# Fitting a nanobody to a loop-rich surface of a C-type lectin

A surface built mostly from loops poses a mixed chemical problem. Exposed backbone needs precisely placed hydrogen-bond partners, nonpolar side chains need cover, and nearby charges need either water or a countercharge. The site studied here, on a C-type lectin domain-containing protein from Trichostrongylus colubriformis, combined all three. Every structure and binding outcome described below was computed, and none was measured.

Target sequence: MYEVYNKAMSWKQAKEFCKSKGSMLAMIKSDLQNSDIHDIATEVLGPNKRHLLWNGLQRTGSSWTWIDGSPATYTKWISDQPDNWRGDEDCVHMYVATNVEPPHRDRHWNDIACNRTDVYVVCQRYPG

Starting nanobody: EVQLVESGGGLVQAGGSLRLSCVASGIGASVNFMAWYRQPPGNERDWVATILGGVTTYADSVKGRFTVSRDNAKNTLYLQMNSLEPEDTATYYCWDILDEIWGQGTLVTVSS

The two are predicted to dock like this:
């Protein structure tokens, strides 16, 4: 179960925020999960404006690892990403940009600095 | 504060089985969001398996042979390892995902 909050924060703050709710920063391991999170985020944050939404993927050395330790097998990178453009882009967000140009970025992922604070948070609960 | 102690490692012949345990202790300790890793001699730690509440996932190299389970009453995480191969030789660690705490490790040696 996913819950998007209309709150922006850094990636580390997002992890702690979700932990405080008894949940985890969401991991996106399938197209279905990606679409579900995107739709919830559009409902919460609104269409017609670009929002960035954290996911639980982080760079570990030359690889990408989910916060649960598992390696990334499903990804939805924007074309030509990840490129680590500034050399310090170790965290990942999804574009939530319903009805926003250019449309090809919507639903896709990009790597960015983990200390950005203009990115929204989504938490995931697991059955006990 | 929270501590993890692995046990159950040892020497086993190929084709054999072992069950590893990871006991969590301390205030707030739980085994609800845990992972197993292993570090083969001379190599980096590799992810083995994760349990998130009732959901388990496995690395391809161990799928079908290893099973993660837990006993919440004992705050204990288990790794049942079957059909062991020499390539499974490693120090096995449990890892608390939310608190980011490692156990000390338990050595598993699989001989041919």

Numbering runs sequentially along each chain, without an antibody scheme. In the starting model, the binder's CDR1 and CDR2 loops covered target M24, D68 and the tail around Y126. Framework W47 lay against target G69, S70 and P71, while CDR3 reached the target's helical K15 and K19. A script chose the mutations, applying each set to the running best.

## G53F, V55I and W95I

Binder G53 grazed target P127 and G128, V55 rested on P127, and W95 in CDR3 skirted the target's D68 loop. With these mutations, the binder was predicted to grip the target worse. F53 covered the tail and I55 moved to target Y126, but I95 made no stable contact, and binder G54 lost its backbone hydrogen bond to target P127. The added bulk may have displaced CDR2.

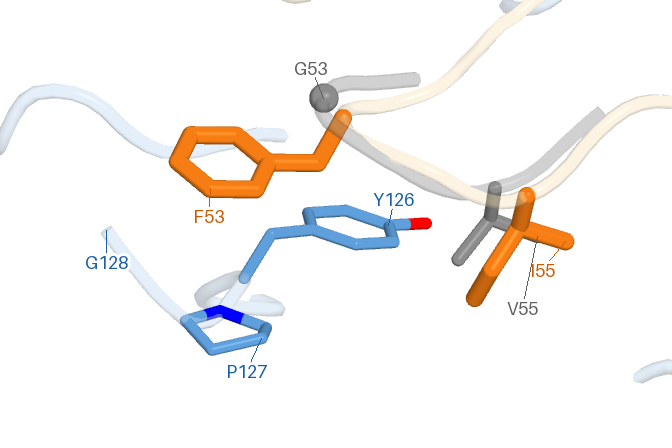
G53F and V55I beside target Y126, P127 and G128, with old side chains gray, new ones orange and target residues blue. Only one of the repeated predictions is pictured each time, with dashes for its possible hydrogen bonds; the text follows the consensus of the predictions, so the two can differ.

## G53R and L98M

Binder G53 lay lightly against the target's tail, while L98 in CDR3 contacted target K19 and M24. Relative to the running best, predicted binding improved, and both mutations were carried forward. R53 lay against target Y126 and G128. M98 kept the leucine's contacts and added a hydrogen bond from its backbone to K19. These gains plausibly outweighed the loss of binder D99's salt bridge to that lysine.

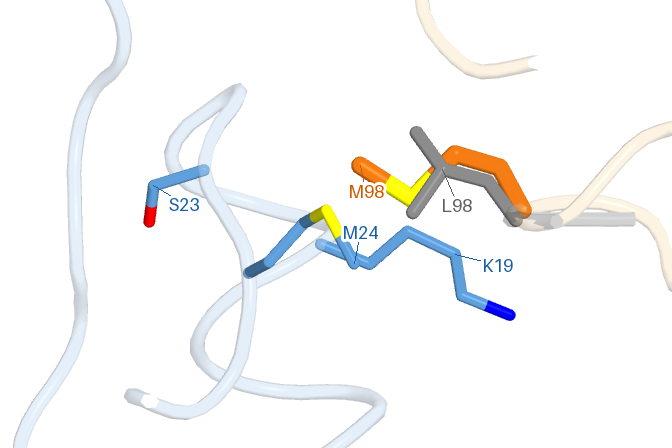
L98M beside target K19, S23 and M24.

## R53V and G54Y

In CDR2, R53 contacted target Y126 and G128, and G54 now only brushed P127. Taken together, the mutations appeared binding-neutral in the model and were not kept. V53 retained target Y126 while Y54 took over G128, suggesting that similar packing had simply been shared between two residues.

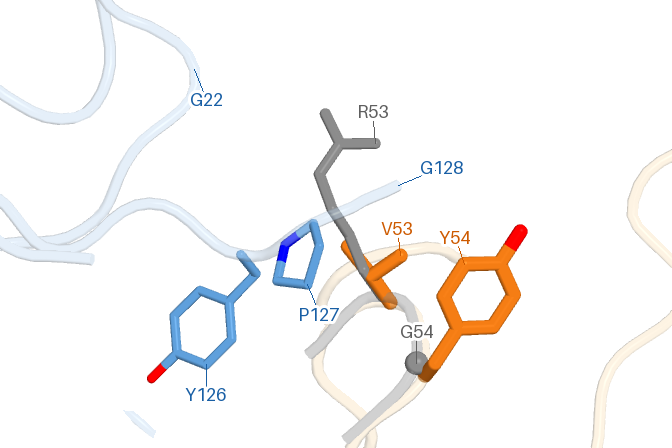
R53V and G54Y beside target G22, Y126, P127 and G128.

## T50I and E100A

T50 in CDR2 hydrogen-bonded to the backbone of target D68, and E100 in CDR3 formed a salt bridge with target K15. Against this mutant, the running best held a large predicted advantage. No reliable binding arrangement emerged. Removing the hydroxyl and the carboxylate probably cost polar anchors in both loops, although their contributions could not be separated.

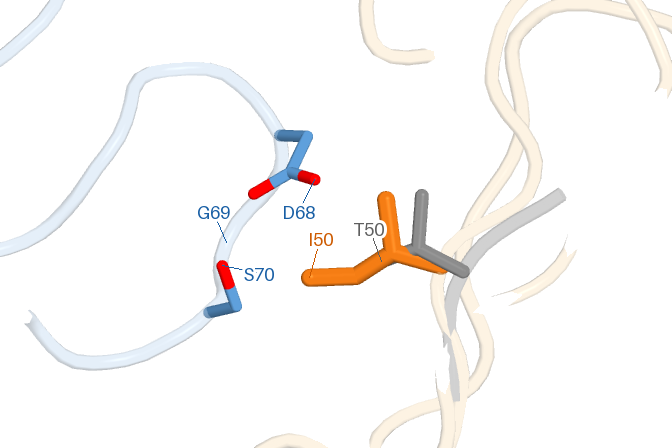
T50I, overlaid on the earlier design's pose, beside target D68, G69 and S70.

## F33L, T57S and W95Y

F33 in CDR1 lay against target M24 and Y126, whereas binder T57 and W95 only skimmed the D68 loop. With these smaller side chains, the modelled grip weakened. L33 scarcely reached its partners, S57 remained peripheral, Y95 had no lasting contact, and binder M98 left target M24. Thinner cover over that methionine was a likely cause.

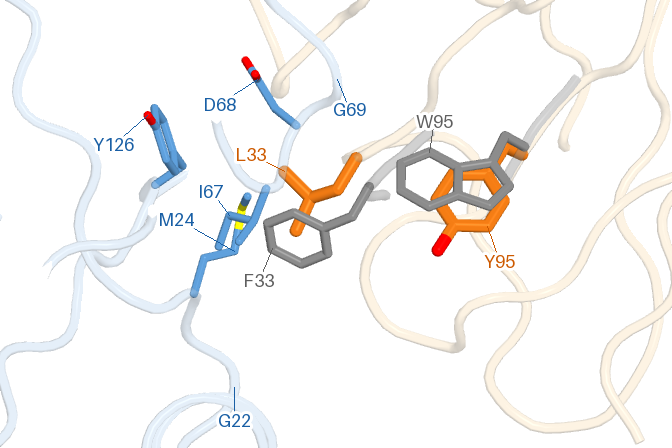
F33L and W95Y beside target G22, M24, I67, D68, G69 and Y126.

## L52Y, G54D and I97L

L52 in CDR2 sat among target M24, D68 and Y126. Binder G54 grazed target P127, and I97 in CDR3 contacted D68. Predicted binding deteriorated sharply relative to the running best, and the binder could not be placed with confidence. Crowding by tyrosine or the new negative charge could have been responsible, but no dependable contacts were available to decide.

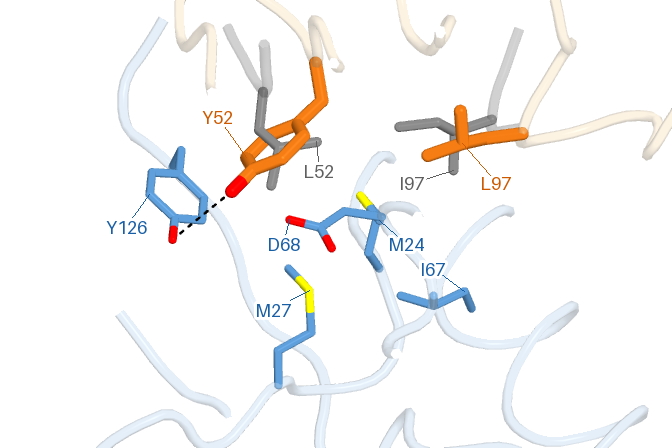
L52Y and I97L beside target M24, M27, I67, D68 and Y126.

## A29S, L52I and E100D

Binder A29, in CDR1, had no regular partner, while L52 contacted target M24, D68 and Y126, and E100 paired with target K15. Together, these conservative mutations appeared strongly to disfavor binding in the model. S29 and D100 made no persistent contact, and I52 kept only M24 and Y126. Binder M98 left target M24, although D99 regained K19. Aspartate may have been too short to reach K15, and isoleucine's earlier branch may have disturbed packing.

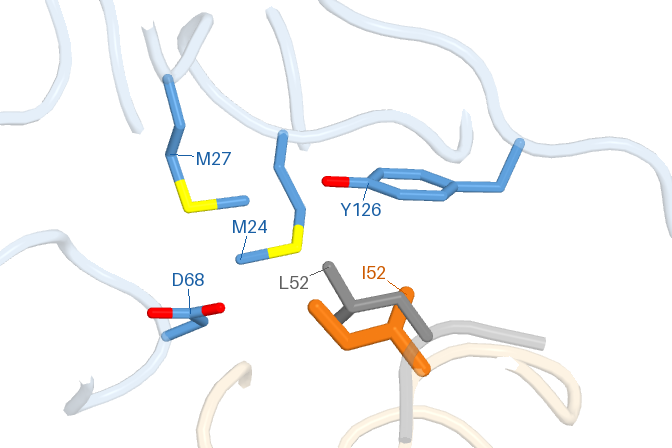
L52I beside target M24, M27, D68 and Y126.

## T50A and G54P

Binder T50 bonded to the backbone of target D68, and G54 lay just within reach of target P127. The computed comparison favored the running best by a wide margin. A50 lost the bond, P54 had no stable partner, and binder R53 left target Y126. A new bond from binder W47 to the D68 backbone apparently could not offset the missing hydroxyl, proline's constraint on the loop, or both.

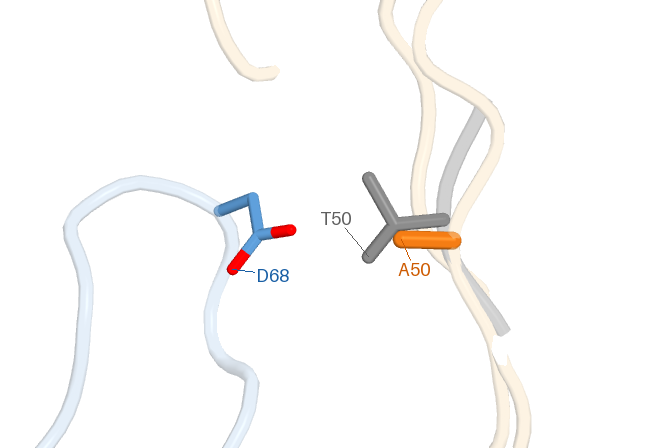
T50A beside target D68.

## F33K and G54L

Binder F33 covered target M24 and Y126, while G54 brushed P127. With these mutations, the binder was expected to grip far worse. K33 hydrogen-bonded to the backbone of target G22, and L54 contacted P127 and G128, but target M24 lost its packing from both binder positions 33 and 98. A charged, flexible chain was probably a poor substitute for a ring over this nonpolar patch.

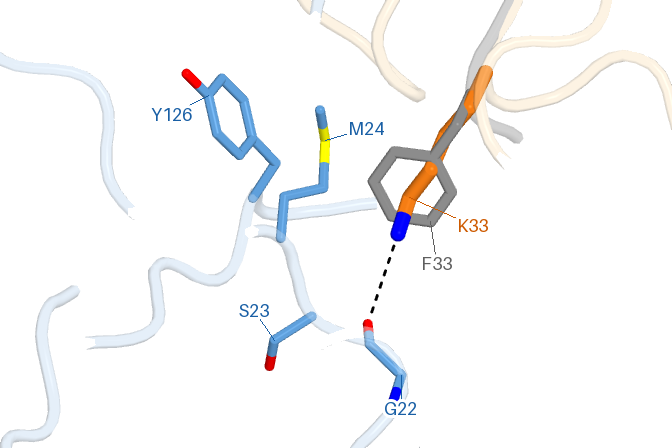
F33K beside target G22, S23, M24 and Y126.

## L52F and M98E

Binder L52 and M98 both contacted target M24, with L52 also meeting D68 and Y126, and M98 engaging K19. Relative to the running best, computed binding fell steeply. The prediction gave no trustworthy pose. Glutamate might in principle pair with a lysine, but a charge beside M24, combined with a larger ring at position 52, may have been hard to accommodate.

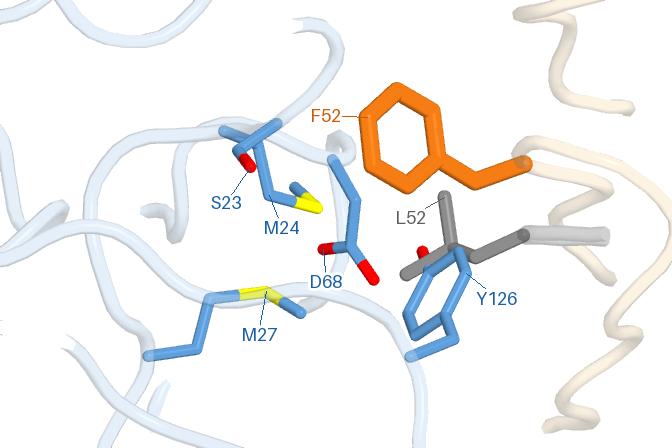
L52F beside target S23, M24, M27, D68 and Y126.

## L52F and I97L

Binder L52 touched target M24, D68 and Y126, and I97 touched D68. As a pair, the mutations appeared to disfavor modelled binding. F52 now met target M24, M27, R125 and P127. L97 added M24 packing and a backbone bond to target K19, while binder W47 and R53 gained bonds to target backbone. However, R53 left target G128 and approached the like-charged R125, and binder M98 lost M24. The ring may have forced a rearrangement that cost more than it gained.

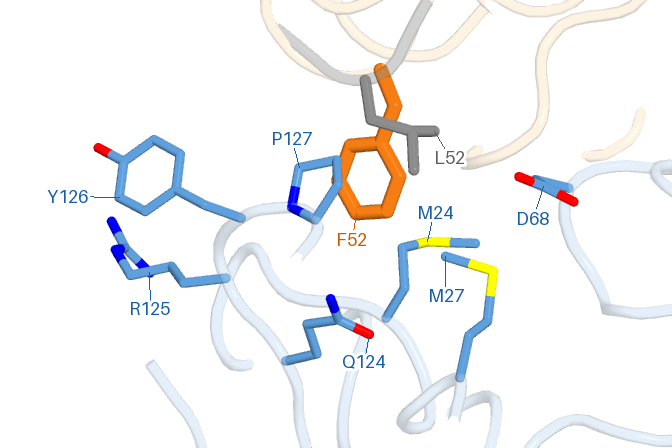
L52F beside target M24, M27, D68, Q124, R125, Y126 and P127.

## L52T and I97V

These mutations shortened binder L52 and I97, both of which touched target D68. The predicted advantage lay heavily with the running best. T52 kept target M24 and Y126, V97 kept D68, and binder D99 regained K19. However, binder R53 lost target G128 and M98 lost M24, suggesting that the smaller residues supported the neighboring loop positions less well.

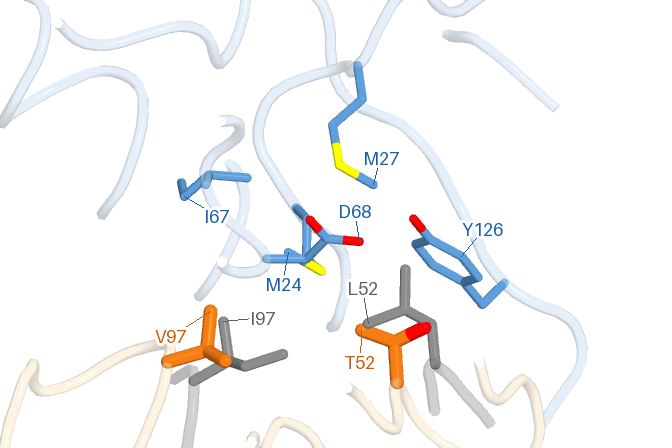
L52T and I97V beside target M24, M27, I67, D68 and Y126.

## T50E and R53Y

Binder T50 bonded to the backbone of target D68, while R53 lay along the target's tail. With these mutations, the predicted grip was much poorer, and no convincing complex formed in the model. Glutamate would replace a small hydrogen-bond donor with a negative charge beside an aspartate, a plausible penalty, though the tyrosine may also have contributed.

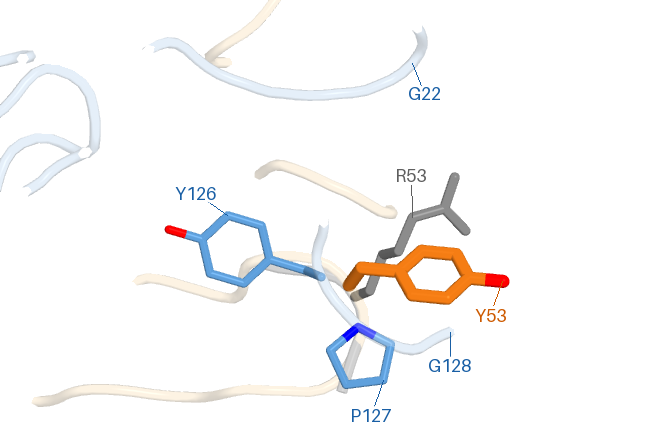
R53Y, overlaid on the earlier design's pose, beside target G22, Y126, P127 and G128.

## T50V and I97E

Binder T50 and I97 both rested against target D68, with T50 also bonding to its backbone. Predicted binding deteriorated greatly against the running best, and the binder's placement was uncertain. Valine preserves threonine's shape without its hydroxyl, and glutamate could repel D68, so either mutation might have unsettled this loop contact.

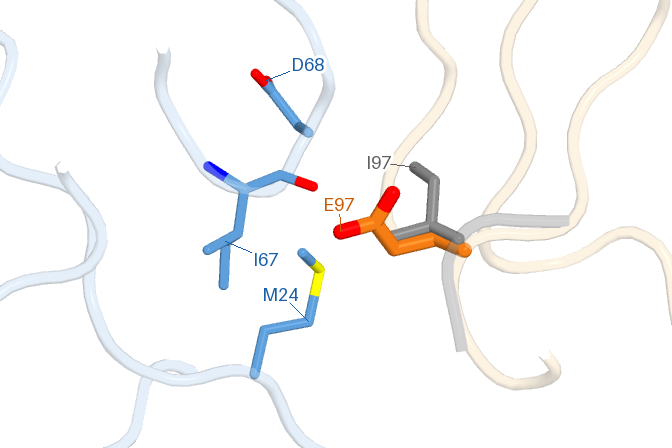
I97E, overlaid on the earlier design's pose, beside target M24, I67 and D68.

## A35T, G54A and T57I

A35 in CDR1 and T57 in CDR2 only grazed target D68, as binder G54 did target P127. Taken together, the mutations appeared to favor binding in the model, and all were carried forward. T35 bonded to the D68 backbone, A54 made a backbone-to-backbone bond with P127, and I57 remained peripheral. Binder Y37 and R53 gained bonds to the backbones of target G69 and G128, respectively, although L52 left D68. Better pairing with exposed backbone probably explained the gain, with alanine perhaps steadying CDR2.

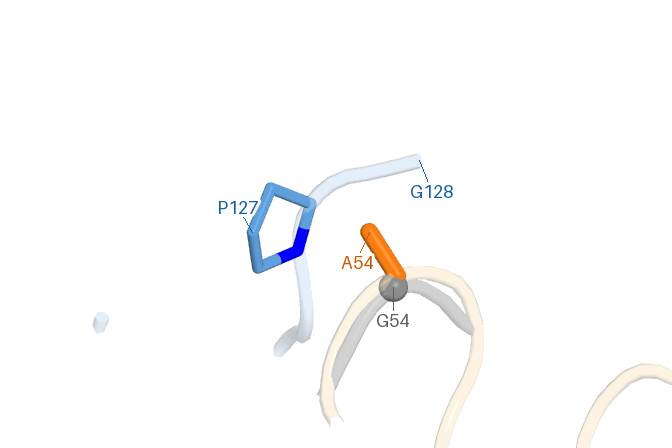
G54A beside target P127 and G128.

## T35A and I97L

Binder T35 bonded to the backbone of target D68, and I97 packed against the same residue. Compared with the running best, the mutant had the predicted advantage and was kept. A35 made no regular contact, but L97 spanned target M24, I67 and D68 and bonded through its backbone to K19. Binder W47 gained a bond to the D68 backbone, and I57 settled against D68. Meanwhile, binder Y37 lost its bond, L52 left target M24, and R53 left G128. Leucine's broader packing plausibly outweighed these losses, although its effect was never isolated.

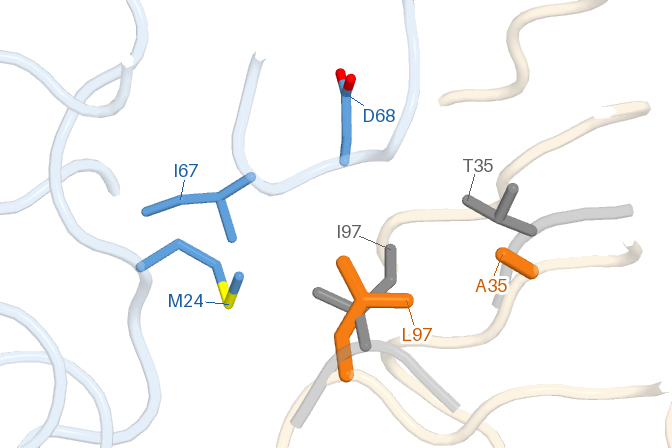
I97L and T35A beside target M24, I67 and D68.

## R53F and I57W

Binder R53 now lay against target Y126 and P127, and I57 against D68. With aromatic residues at both positions, the binder was predicted to grip far worse. F53 covered the tail, and W57 reached target M27 and K29 while hydrogen-bonding to D68. Yet binder A54 and V55 lost their respective bond and packing with target P127, and L97 left I67. The rings probably made their contacts by displacing better-fitting neighbors.

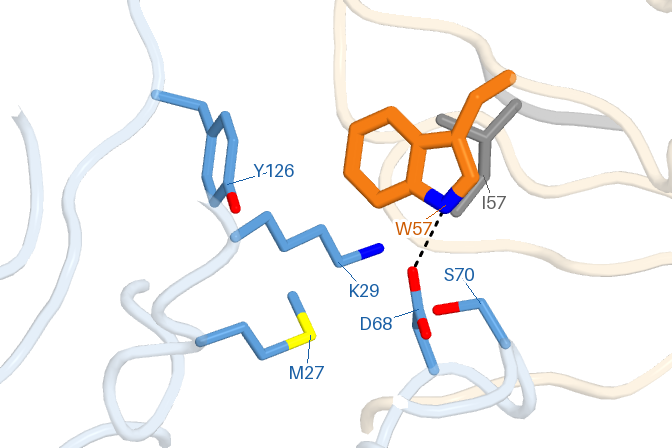
I57W beside target M27, K29, D68, S70 and Y126.

## G53R, G54A, T57I, I97L and L98M combined

The best design overall came from the T35A and I97L mutant. With position 35 restored, it differed from the start by G53R, G54A, T57I, I97L and L98M. It was predicted to bind far better than the starting nanobody, through a confidently modelled interface.

Final nanobody: EVQLVESGGGLVQAGGSLRLSCVASGIGASVNFMAWYRQPPGNERDWVATILRAVTIYADSVKGRFTVSRDNAKNTLYLQMNSLEPEDTATYYCWDLMDEIWGQGTLVTVSS

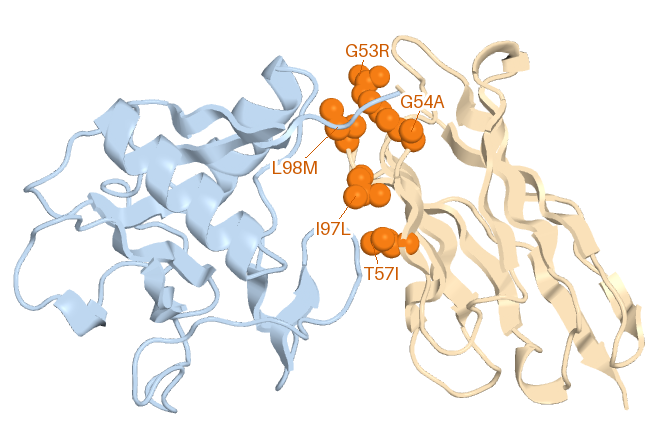
The final complex, with the target pale blue, the binder pale orange and side chains that differ from the start as orange spheres.

The predictions favored a binder that paired with exposed target backbone and surrounded those bonds with well-fitted packing. Binder W47 and the small, hydroxyl-bearing T50 bonded to target D68, with aliphatic I57 alongside. A compact A54 paired with target P127, flanked by R53 and V55 on the tail. Aromatic F33 and the leucines at 52 and 97 together covered target M24 and Y126. At the helix, the backbones of binder L97 and M98 engaged target K19, while the long acidic side chain of E100 reached K15 and K19 despite the nearby target E16.

The predictions disfavored every mutant that replaced binder F33, T50, L52, W95 or E100, placed an aromatic ring at 53 or 57, or introduced an acid at 54, 97 or 98. Because mutations always came in groups, these were patterns and could not be assigned to single residues. They argued for modest additions of nonpolar surface, and against bulk that gained contacts at the expense of existing backbone hydrogen bonds.